# Shaping a minibinder against a cyanobacterial FHA domain

The binder covers a surface where several loops gather beside a few short stretches of strand, mixing charged side chains, hydrophobic ones and backbone groups. That surface belongs to an FHA domain-containing protein from Cyanophyceae, and the sequence shown may be just one domain of it.

Target: MVSAAPPTPNPIPELSRPPASRPPMPAGATQIQLAVARLLHERTNTIVDLPTNLNLVHIGKPNDRIPPDIDVSGFPDSDVVSRVHADIRIDPDGYYLEDTGSANGTYVNSQPLRPGDRYRLRAGDRIALGKEDKVSFIFQPG

The starting design is a helical minibinder of 66 residues: SEREYREFREDYLEYPDIRRYFLIMYRRDMPDPESLRRLREAEGDEEALIRLLYEFYLEQRRKRRQ

Predicted structure:
Amino acid sequence: MVSAAPPTPNPIPELSRPPASRPPMPAGATQIQLAVARLLHERTNTIVDLPTNLNLVHIGKPNDRIPPDIDVSGFPDSDVVSRVHADIRIDPDGYYLEDTGSANGTYVNSQPLRPGDRYRLRAGDRIALGKEDKVSFIFQPG
Amino acid sequence: SEREYREFREDYLEYPDIRRYFLIMYRRDMPDPESLRRLREAEGDEEALIRLLYEFYLEQRRKRRQ
Repeated sequence: MVSAAPPTPNPIPELSRPPASRPPMPAGATQIQLAVARLLHERTNTIVDLPTNLNLVHIGKPNDRIPPDIDVSGFPDSDVVSRVHADIRIDPDGYYLEDTGSANGTYVNSQPLRPGDRYRLRAGDRIALGKEDKVSFIFQPG
Repeated sequence: SEREYREFREDYLEYPDIRRYFLIMYRRDMPDPESLRRLREAEGDEEALIRLLYEFYLEQRRKRRQ
């Protein structure tokens, strides 16, 4: 038997992720610098952690070819978001956002990205998937 | 496998966002002249194009597991 399945040392994070219920730290608490980059969904105040084991993070909705690492189908107004919408590339020098051919576009601070162009994300940048901030996030590099 | 190819082909033909993704990412991830020539040569022959993008898909999937 030479079937070489990759090791699966960790549980599947997407199946174990709780719904958008993790509150931010209370005001006045000891500040602990976050080690994991995150997206704060503005409308619901939900935090979505970026996976730490990937150098290319897919954002979109369920599909069989390019399954999303960040599945936005549970957020309000997600019908404006394409199944394959945007990627975040994780390089040693930073995080880069790319629109991967979405139907309604990807916007950073209200400026549209050309499909395939890389935008270097900075702390506090607003990422919108589709028009009019219907599905929008604040980037938090950690 | 041929079954996996057939499934890829069906999704590619059915979903425009999947088609756009693979065309955009091929150009971005394979910018060398030979790879771009292969893309241009597959232009106008849909079956050849799908085969090329399927090979690219398999390689990108394999790389994600590293």

Nothing here is measured at the bench: every structure and every effect on binding is computed. Each step makes one replacement in the reference, the best design so far, and is judged against it.

## Step 1: L23P

Does L23P, in the binder's second helix, leave binding intact? No, it is predicted to impair binding severely. L23 makes no lasting contact with the target, yet with proline here the binder cannot be placed reliably. Proline lacks the amide hydrogen that a helix needs, so it probably distorts the segment carrying much of the interface.

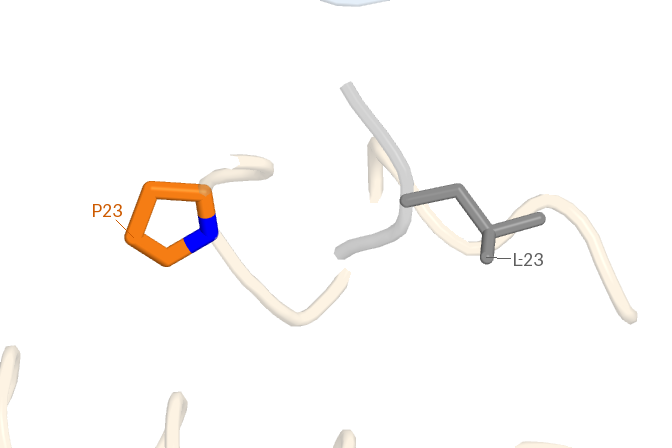
L23P is laid onto the earlier design's pose, with the old side chain gray and the new one orange; target residues, blue in these close-ups, are too distant to be drawn. Each close-up shows one of several predicted models, with close polar atoms joined by dashes; only those that persist from model to model count as bonds in the text.

## Step 2: D29E

Is the D29E variant an improvement over the reference? Yes, a predicted improvement. Farther along the second helix, aspartate and glutamate both form a salt bridge with the target's R89. The extra methylene may let the charges meet more comfortably, and glutamate generally suits a helix better. This variant becomes the reference.

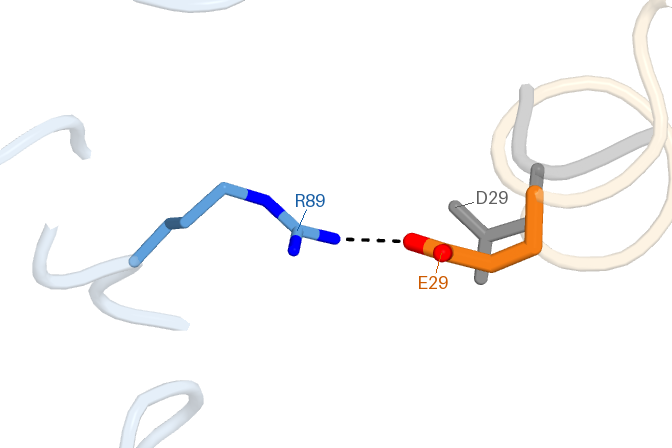
D29E is shown with the target's R89.

## Step 3: I18M

Is there any binding benefit from I18M, also in the second helix? No predicted benefit, and no harm. Isoleucine rests against the target's R65, while the longer methionine also reaches N63 and V84. Meanwhile, the binder's D17 stops nestling against the target's R83, and the binder's Y57 loses its hydrogen bond to R65. Gains and losses may cancel, and the reference keeps I18.

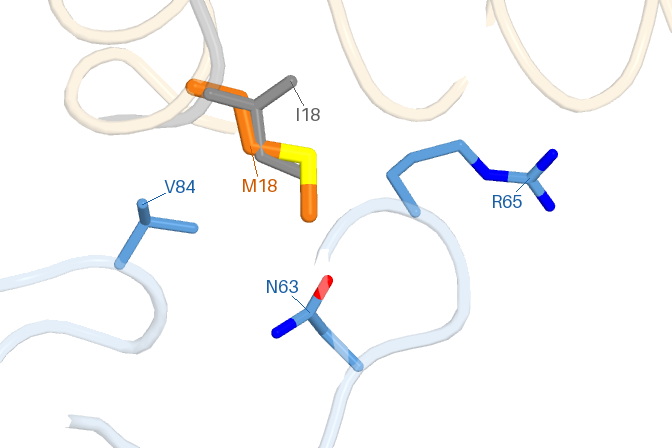
I18M is shown with the target's N63, R65 and V84.

## Step 4: E7K

Does E7K, in the first helix, leave binding intact? No, modelled binding suffers. Both side chains only graze the target's R65, so the contacts do not explain the loss. Putting a positive charge in place of a negative one near an arginine may be unfavorable even at a distance. E7 stays.

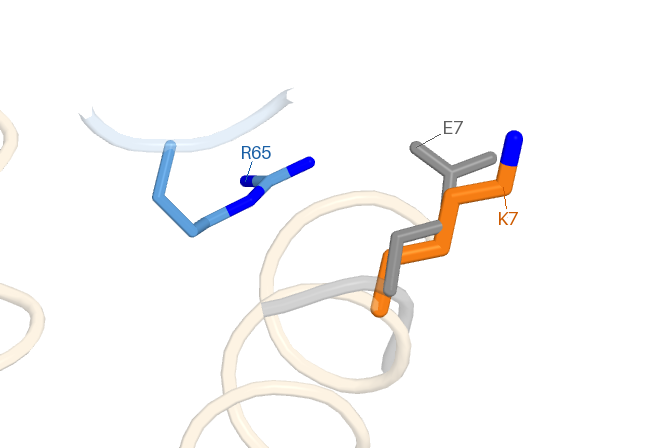
E7K is shown with the target's R65.

## Step 5: E7Y

Is the E7Y variant an improvement over the reference? No, it is predicted to bind less well. Tyrosine, like glutamate, merely brushes the target's R65. Because this neutral side chain also does worse, repulsion from lysine cannot be the whole story at this position. Both replacements remove a negative charge, which may be the shared cost, so E7 remains.

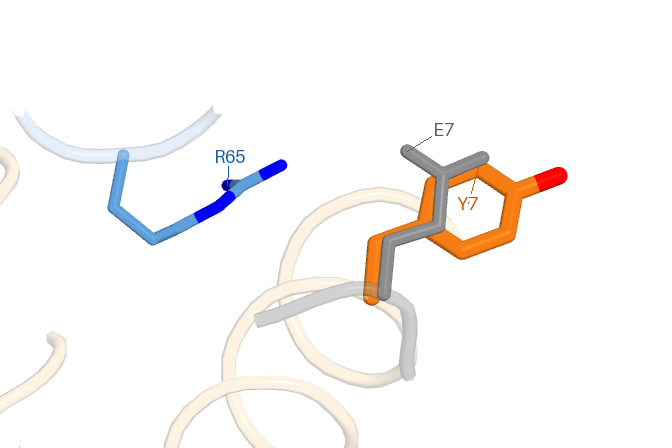
E7Y is shown with the target's R65.

## Step 6: D17T

Does binding benefit from D17T, early in the second helix? No, it is a predicted liability. Aspartate lies against the target's S82 and R83, hydrogen-bonds to the backbone of R83 and V84, and forms a salt bridge with R83. Threonine only skims S82, V84, T100, G101 and A103. Its neutral hydroxyl seems a poor substitute for a carboxylate at this loop, and D17 is kept.

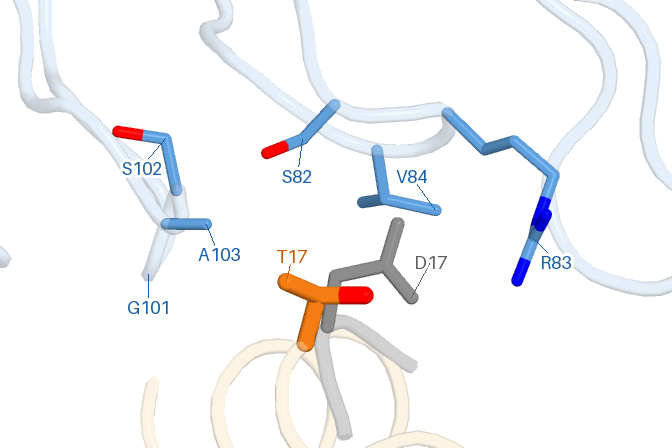
D17T is shown with the target's S82, R83, V84, G101, S102 and A103.

## Step 7: F22L

Does F22L, midway along the second helix, leave binding intact? No, it weakens the computed binding. Phenylalanine sits firmly against the target's I66, which leucine hardly reaches, and the binder's Y57 loses its hydrogen bond to the target's R65. Being hydrophobic is apparently not enough without the ring's size and shape. The reference keeps F22.

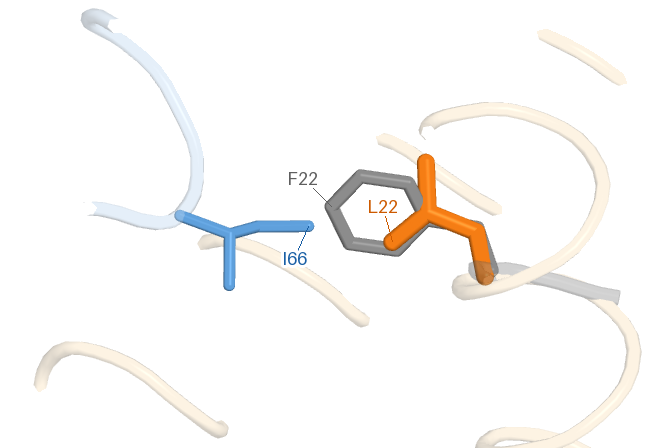
F22L is shown with the target's I66, the old binder laid onto the new pose.

## Step 8: R64Y

Does R64Y, in the binder's fourth helix, improve on the reference? No, the prediction is a large setback. Arginine leans on the target's L54, hydrogen-bonds to H58 and the backbone of L56, and forms a salt bridge with D69. Tyrosine simply rests against L56. A neutral ring probably cannot serve this cluster of polar partners, and R64 stays.

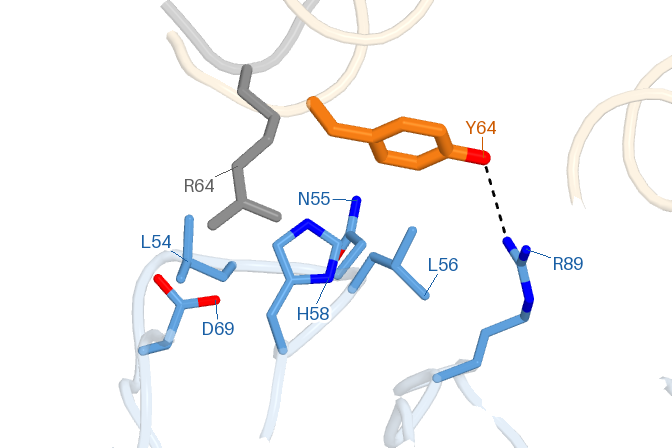
R64Y is shown with the target's L54, N55, L56, H58, D69 and R89.

## Step 9: I24K

Is there any benefit from I24K, in the second helix? None: predicted binding falls sharply. Both side chains lie against the target's T100, and lysine adds a hydrogen bond to the backbone of D99. Elsewhere, the binder's I18 gains the target's I66, while the binder's D17 slips away from S82. These contacts hardly explain so large a loss, though partly burying a charge may be costly. I24 is retained.

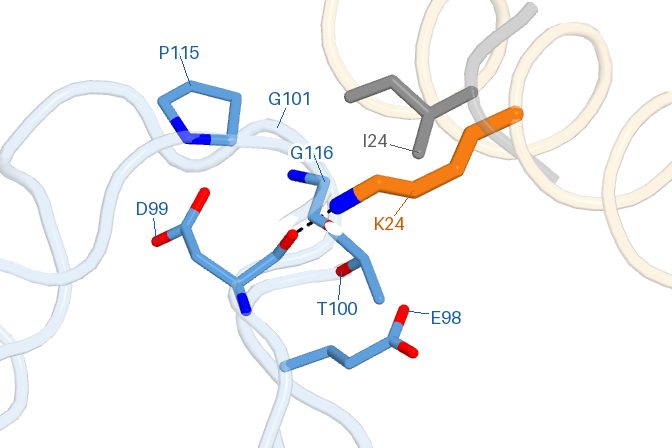
I24K is shown with the target's E98, D99, T100, G101, P115 and G116.

## Step 10: R64K

Does the gentler replacement R64K leave binding intact? No, it is expected to impair it. Lysine preserves the contact with the target's L54 and the salt bridge with D69, but loses the hydrogen bonds to H58 and the L56 backbone. Charge seems to do only part of the job, with arginine's broad guanidinium group supplying the rest. The reference is unchanged.

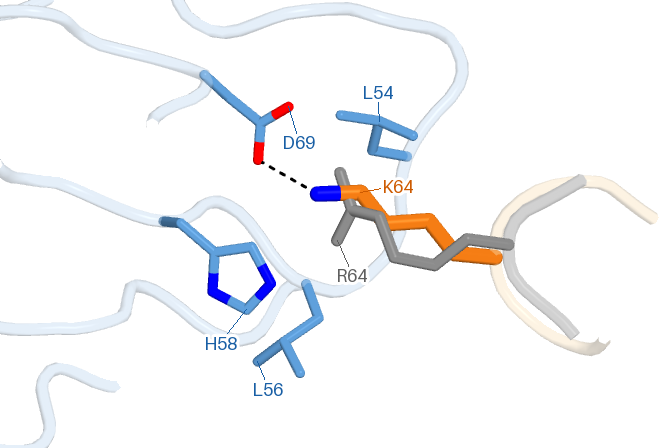
R64K is shown with the target's L54, L56, H58 and D69.

## Step 11: Y57T

Is Y57T, in the fourth helix, an improvement over the reference? No, it is predicted to be far worse. Tyrosine both lies along the target's R65 and hydrogen-bonds to it, whereas the threonine variant yields no trustworthy bound arrangement. Threonine also has a hydroxyl, but presumably lacks the reach and flat surface that this arginine needs. Y57 stays.

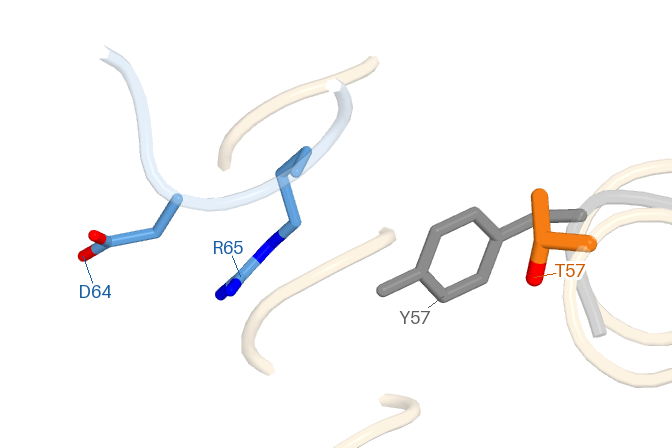
Y57T is shown with the target's D64 and R65.

## Step 12: F8L

Does binding gain anything from F8L, in the first helix? No, the computed penalty is large. Phenylalanine presses against the target's R65, while leucine scarcely meets it. The binder's D17 also loses its close fit with the target's S82 and R83, and the binder's D11 moves away from the like-charged D64 of the target. The ring may help seat the binder across these loops, and F8 is kept.

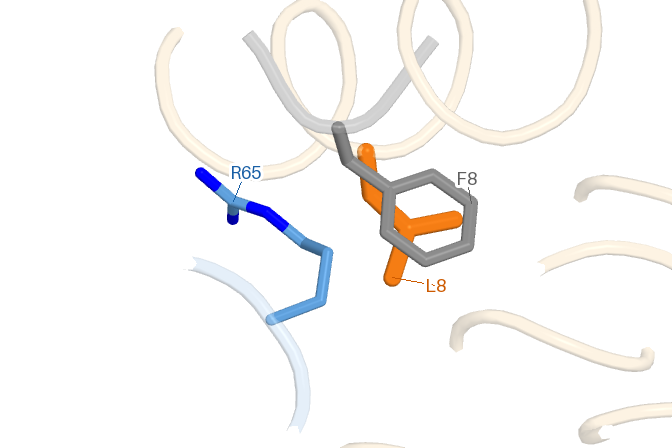
F8L is shown with the target's R65.

## Step 13: R64T

Does R64T leave binding intact? No, it badly damages predicted binding. The short threonine holds none of arginine's contacts with the target's L54, L56, H58 and D69, and the binder's Y57 loses its hydrogen bond to the target's R65. Lysine costs less than tyrosine or threonine here, which suggests that a long, positive side chain preserves part of the function. R64 remains.

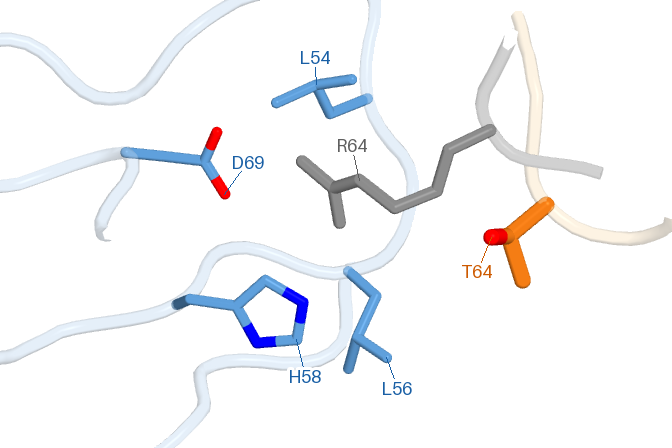
R64T is shown with the target's L54, L56, H58 and D69.

## Step 14: Y57D

Does the Y57D variant improve on the reference? No, modelled binding is much weaker. Aspartate trades tyrosine's close fit and hydrogen bond with the target's R65 for a salt bridge. The binder's R61 now hydrogen-bonds to the R65 backbone, but brings like charges together. The binder's D11 draws away from the target's D64 and loses its snug contact with R65, and D17 leaves the target's S82. A salt bridge apparently cannot replace the ring, so Y57 is retained.

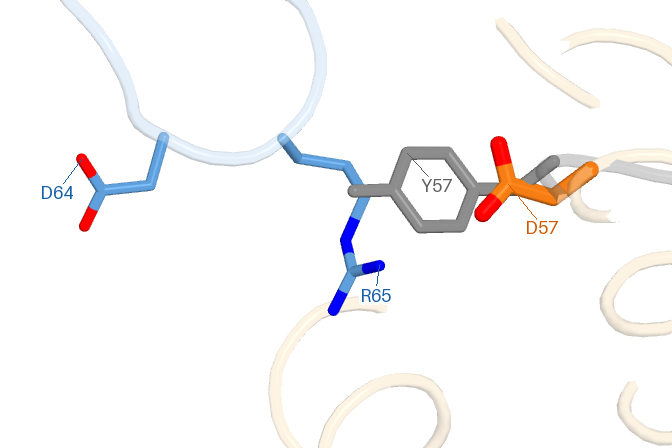
Y57D is shown with the target's D64 and R65.

## Step 15: M25S

Is there any binding benefit from M25S, in the second helix? Yes, a predicted benefit. Methionine only brushes the target's L56, D87, R89, E98 and T100, and serine makes no persistent contact at all. The binder's R28, however, now settles against L56. Removing a bulky, loosely engaged side chain may make room for this neighbor. The variant, carrying both E29 and S25, becomes the reference.

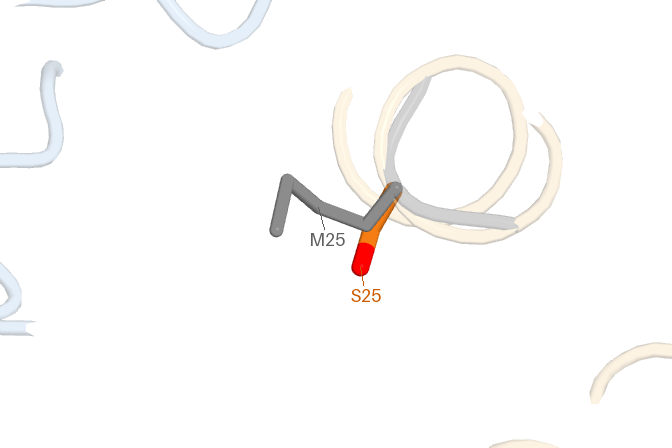
M25S is shown with the old binder laid onto the new pose, and no target residue is near enough to be drawn.

## Step 16: D17E

Does D17E leave binding intact? Yes, predicted binding is essentially untouched. Glutamate keeps the salt bridge with the target's R83, but gives up the close fit with S82 and R83 and the hydrogen bonds to the R83 and V84 backbone. Together with the loss from threonine, this suggests that negative charge matters most here. With nothing gained, the reference keeps D17.

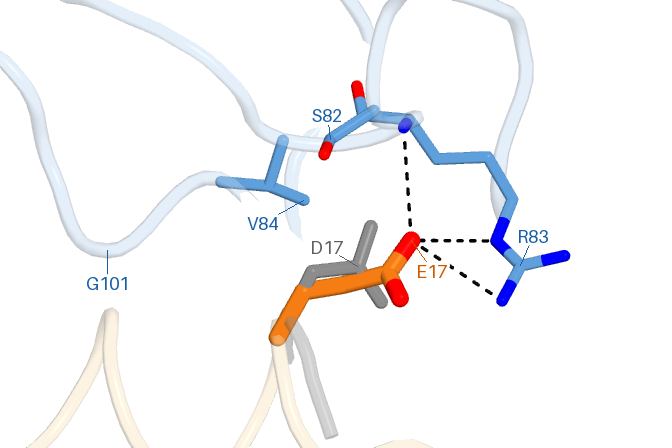
D17E is shown with the target's S82, R83, V84 and G101.

## Step 17: R28N

Is R28N, in the second helix, an improvement over the reference? No, the prediction moves backward. Arginine lies against the target's L56 and forms salt bridges with D87 and E98, despite the like charge of nearby R89. Asparagine instead hydrogen-bonds to E98 and the backbone of G116. Those neutral bonds seem insufficient to replace a long, positive side chain at this acidic patch. R28 stays.

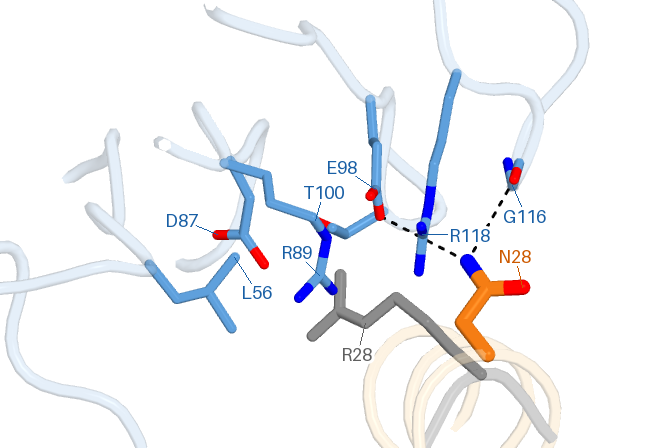
R28N is shown with the target's L56, D87, R89, E98, T100, G116 and R118.

## Step 18: E29A

Does binding benefit from E29A? No, it is a serious predicted liability. Alanine loses the salt bridge with the target's R89 and finds no other partner, while the binder's R28 comes away from the target's L56. The acid may both anchor this end of the helix and offset the repulsion between R28 and R89. E29 is kept.

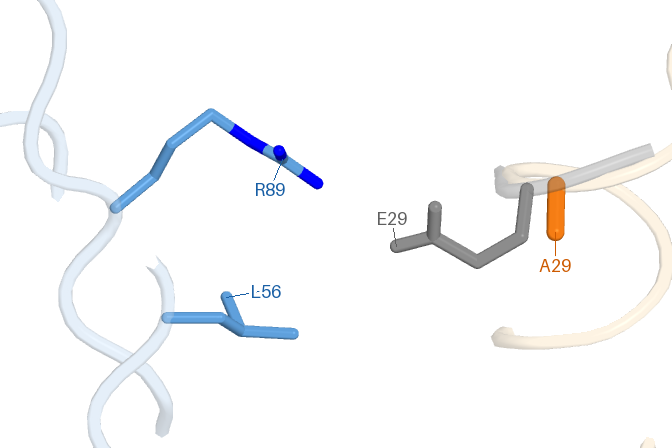
E29A is shown with the target's L56 and R89.

## Step 19: Y57I

Does Y57I leave binding intact? No, it is predicted to impair binding severely. In place of tyrosine's close contact and hydrogen bond with the target's R65, isoleucine leaves the binder without a dependable position on the target. Polar, acidic and aliphatic replacements all fare much worse here, pointing to the ring's reach and flat face as the likely requirement. Y57 remains.

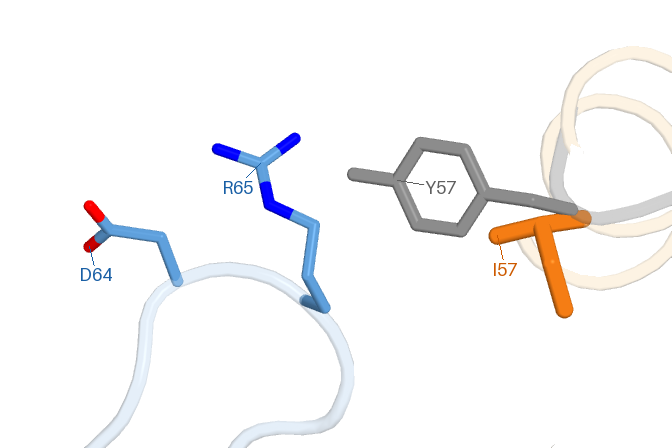
Y57I is laid onto the earlier design's pose, with the target's D64 and R65.

## What this target wants from a binder

The best design overall carries D29E and M25S. It is predicted to bind far better than the starting design, and its interface is modelled with confidence.

Final design: SEREYREFREDYLEYPDIRRYFLISYRREMPDPESLRRLREAEGDEEALIRLLYEFYLEQRRKRRQ

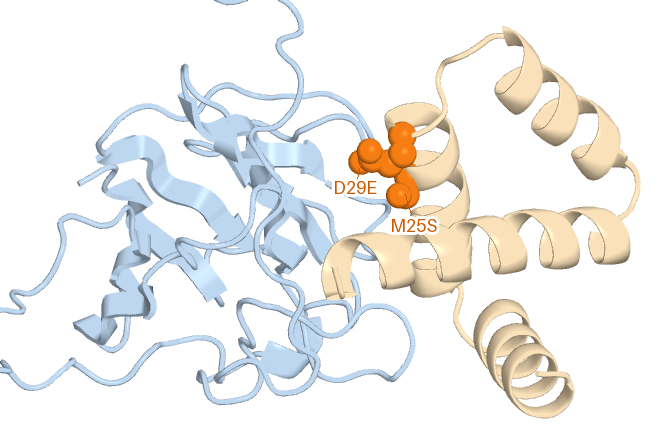
The whole final complex shows the target in pale blue and the binder in pale orange, with the side chains that differ from the start as orange spheres.

Around the target's R65 and I66, the predictions favor aromatic side chains at binder positions 8, 22 and 57, while position 18 accepts isoleucine or methionine. They also favor matched charges: an acid at 17 for the target's R83, glutamate at 29 for R89, arginine at 28 for D87 and E98, and arginine at 64 for D69, H58 and the L56 backbone. Glutamate is preferred at 7, isoleucine at 24 beside the target's T100 and P115, and a small serine at 25. The binder's D11, Y15, R20 and Y21 also line the interface, but no step tests them.

The predictions argue against proline within the second helix, lysine at 24, trading the aromatic rings for smaller side chains, and stripping the matched charges, even when the replacement brings a new hydrogen bond or salt bridge of its own.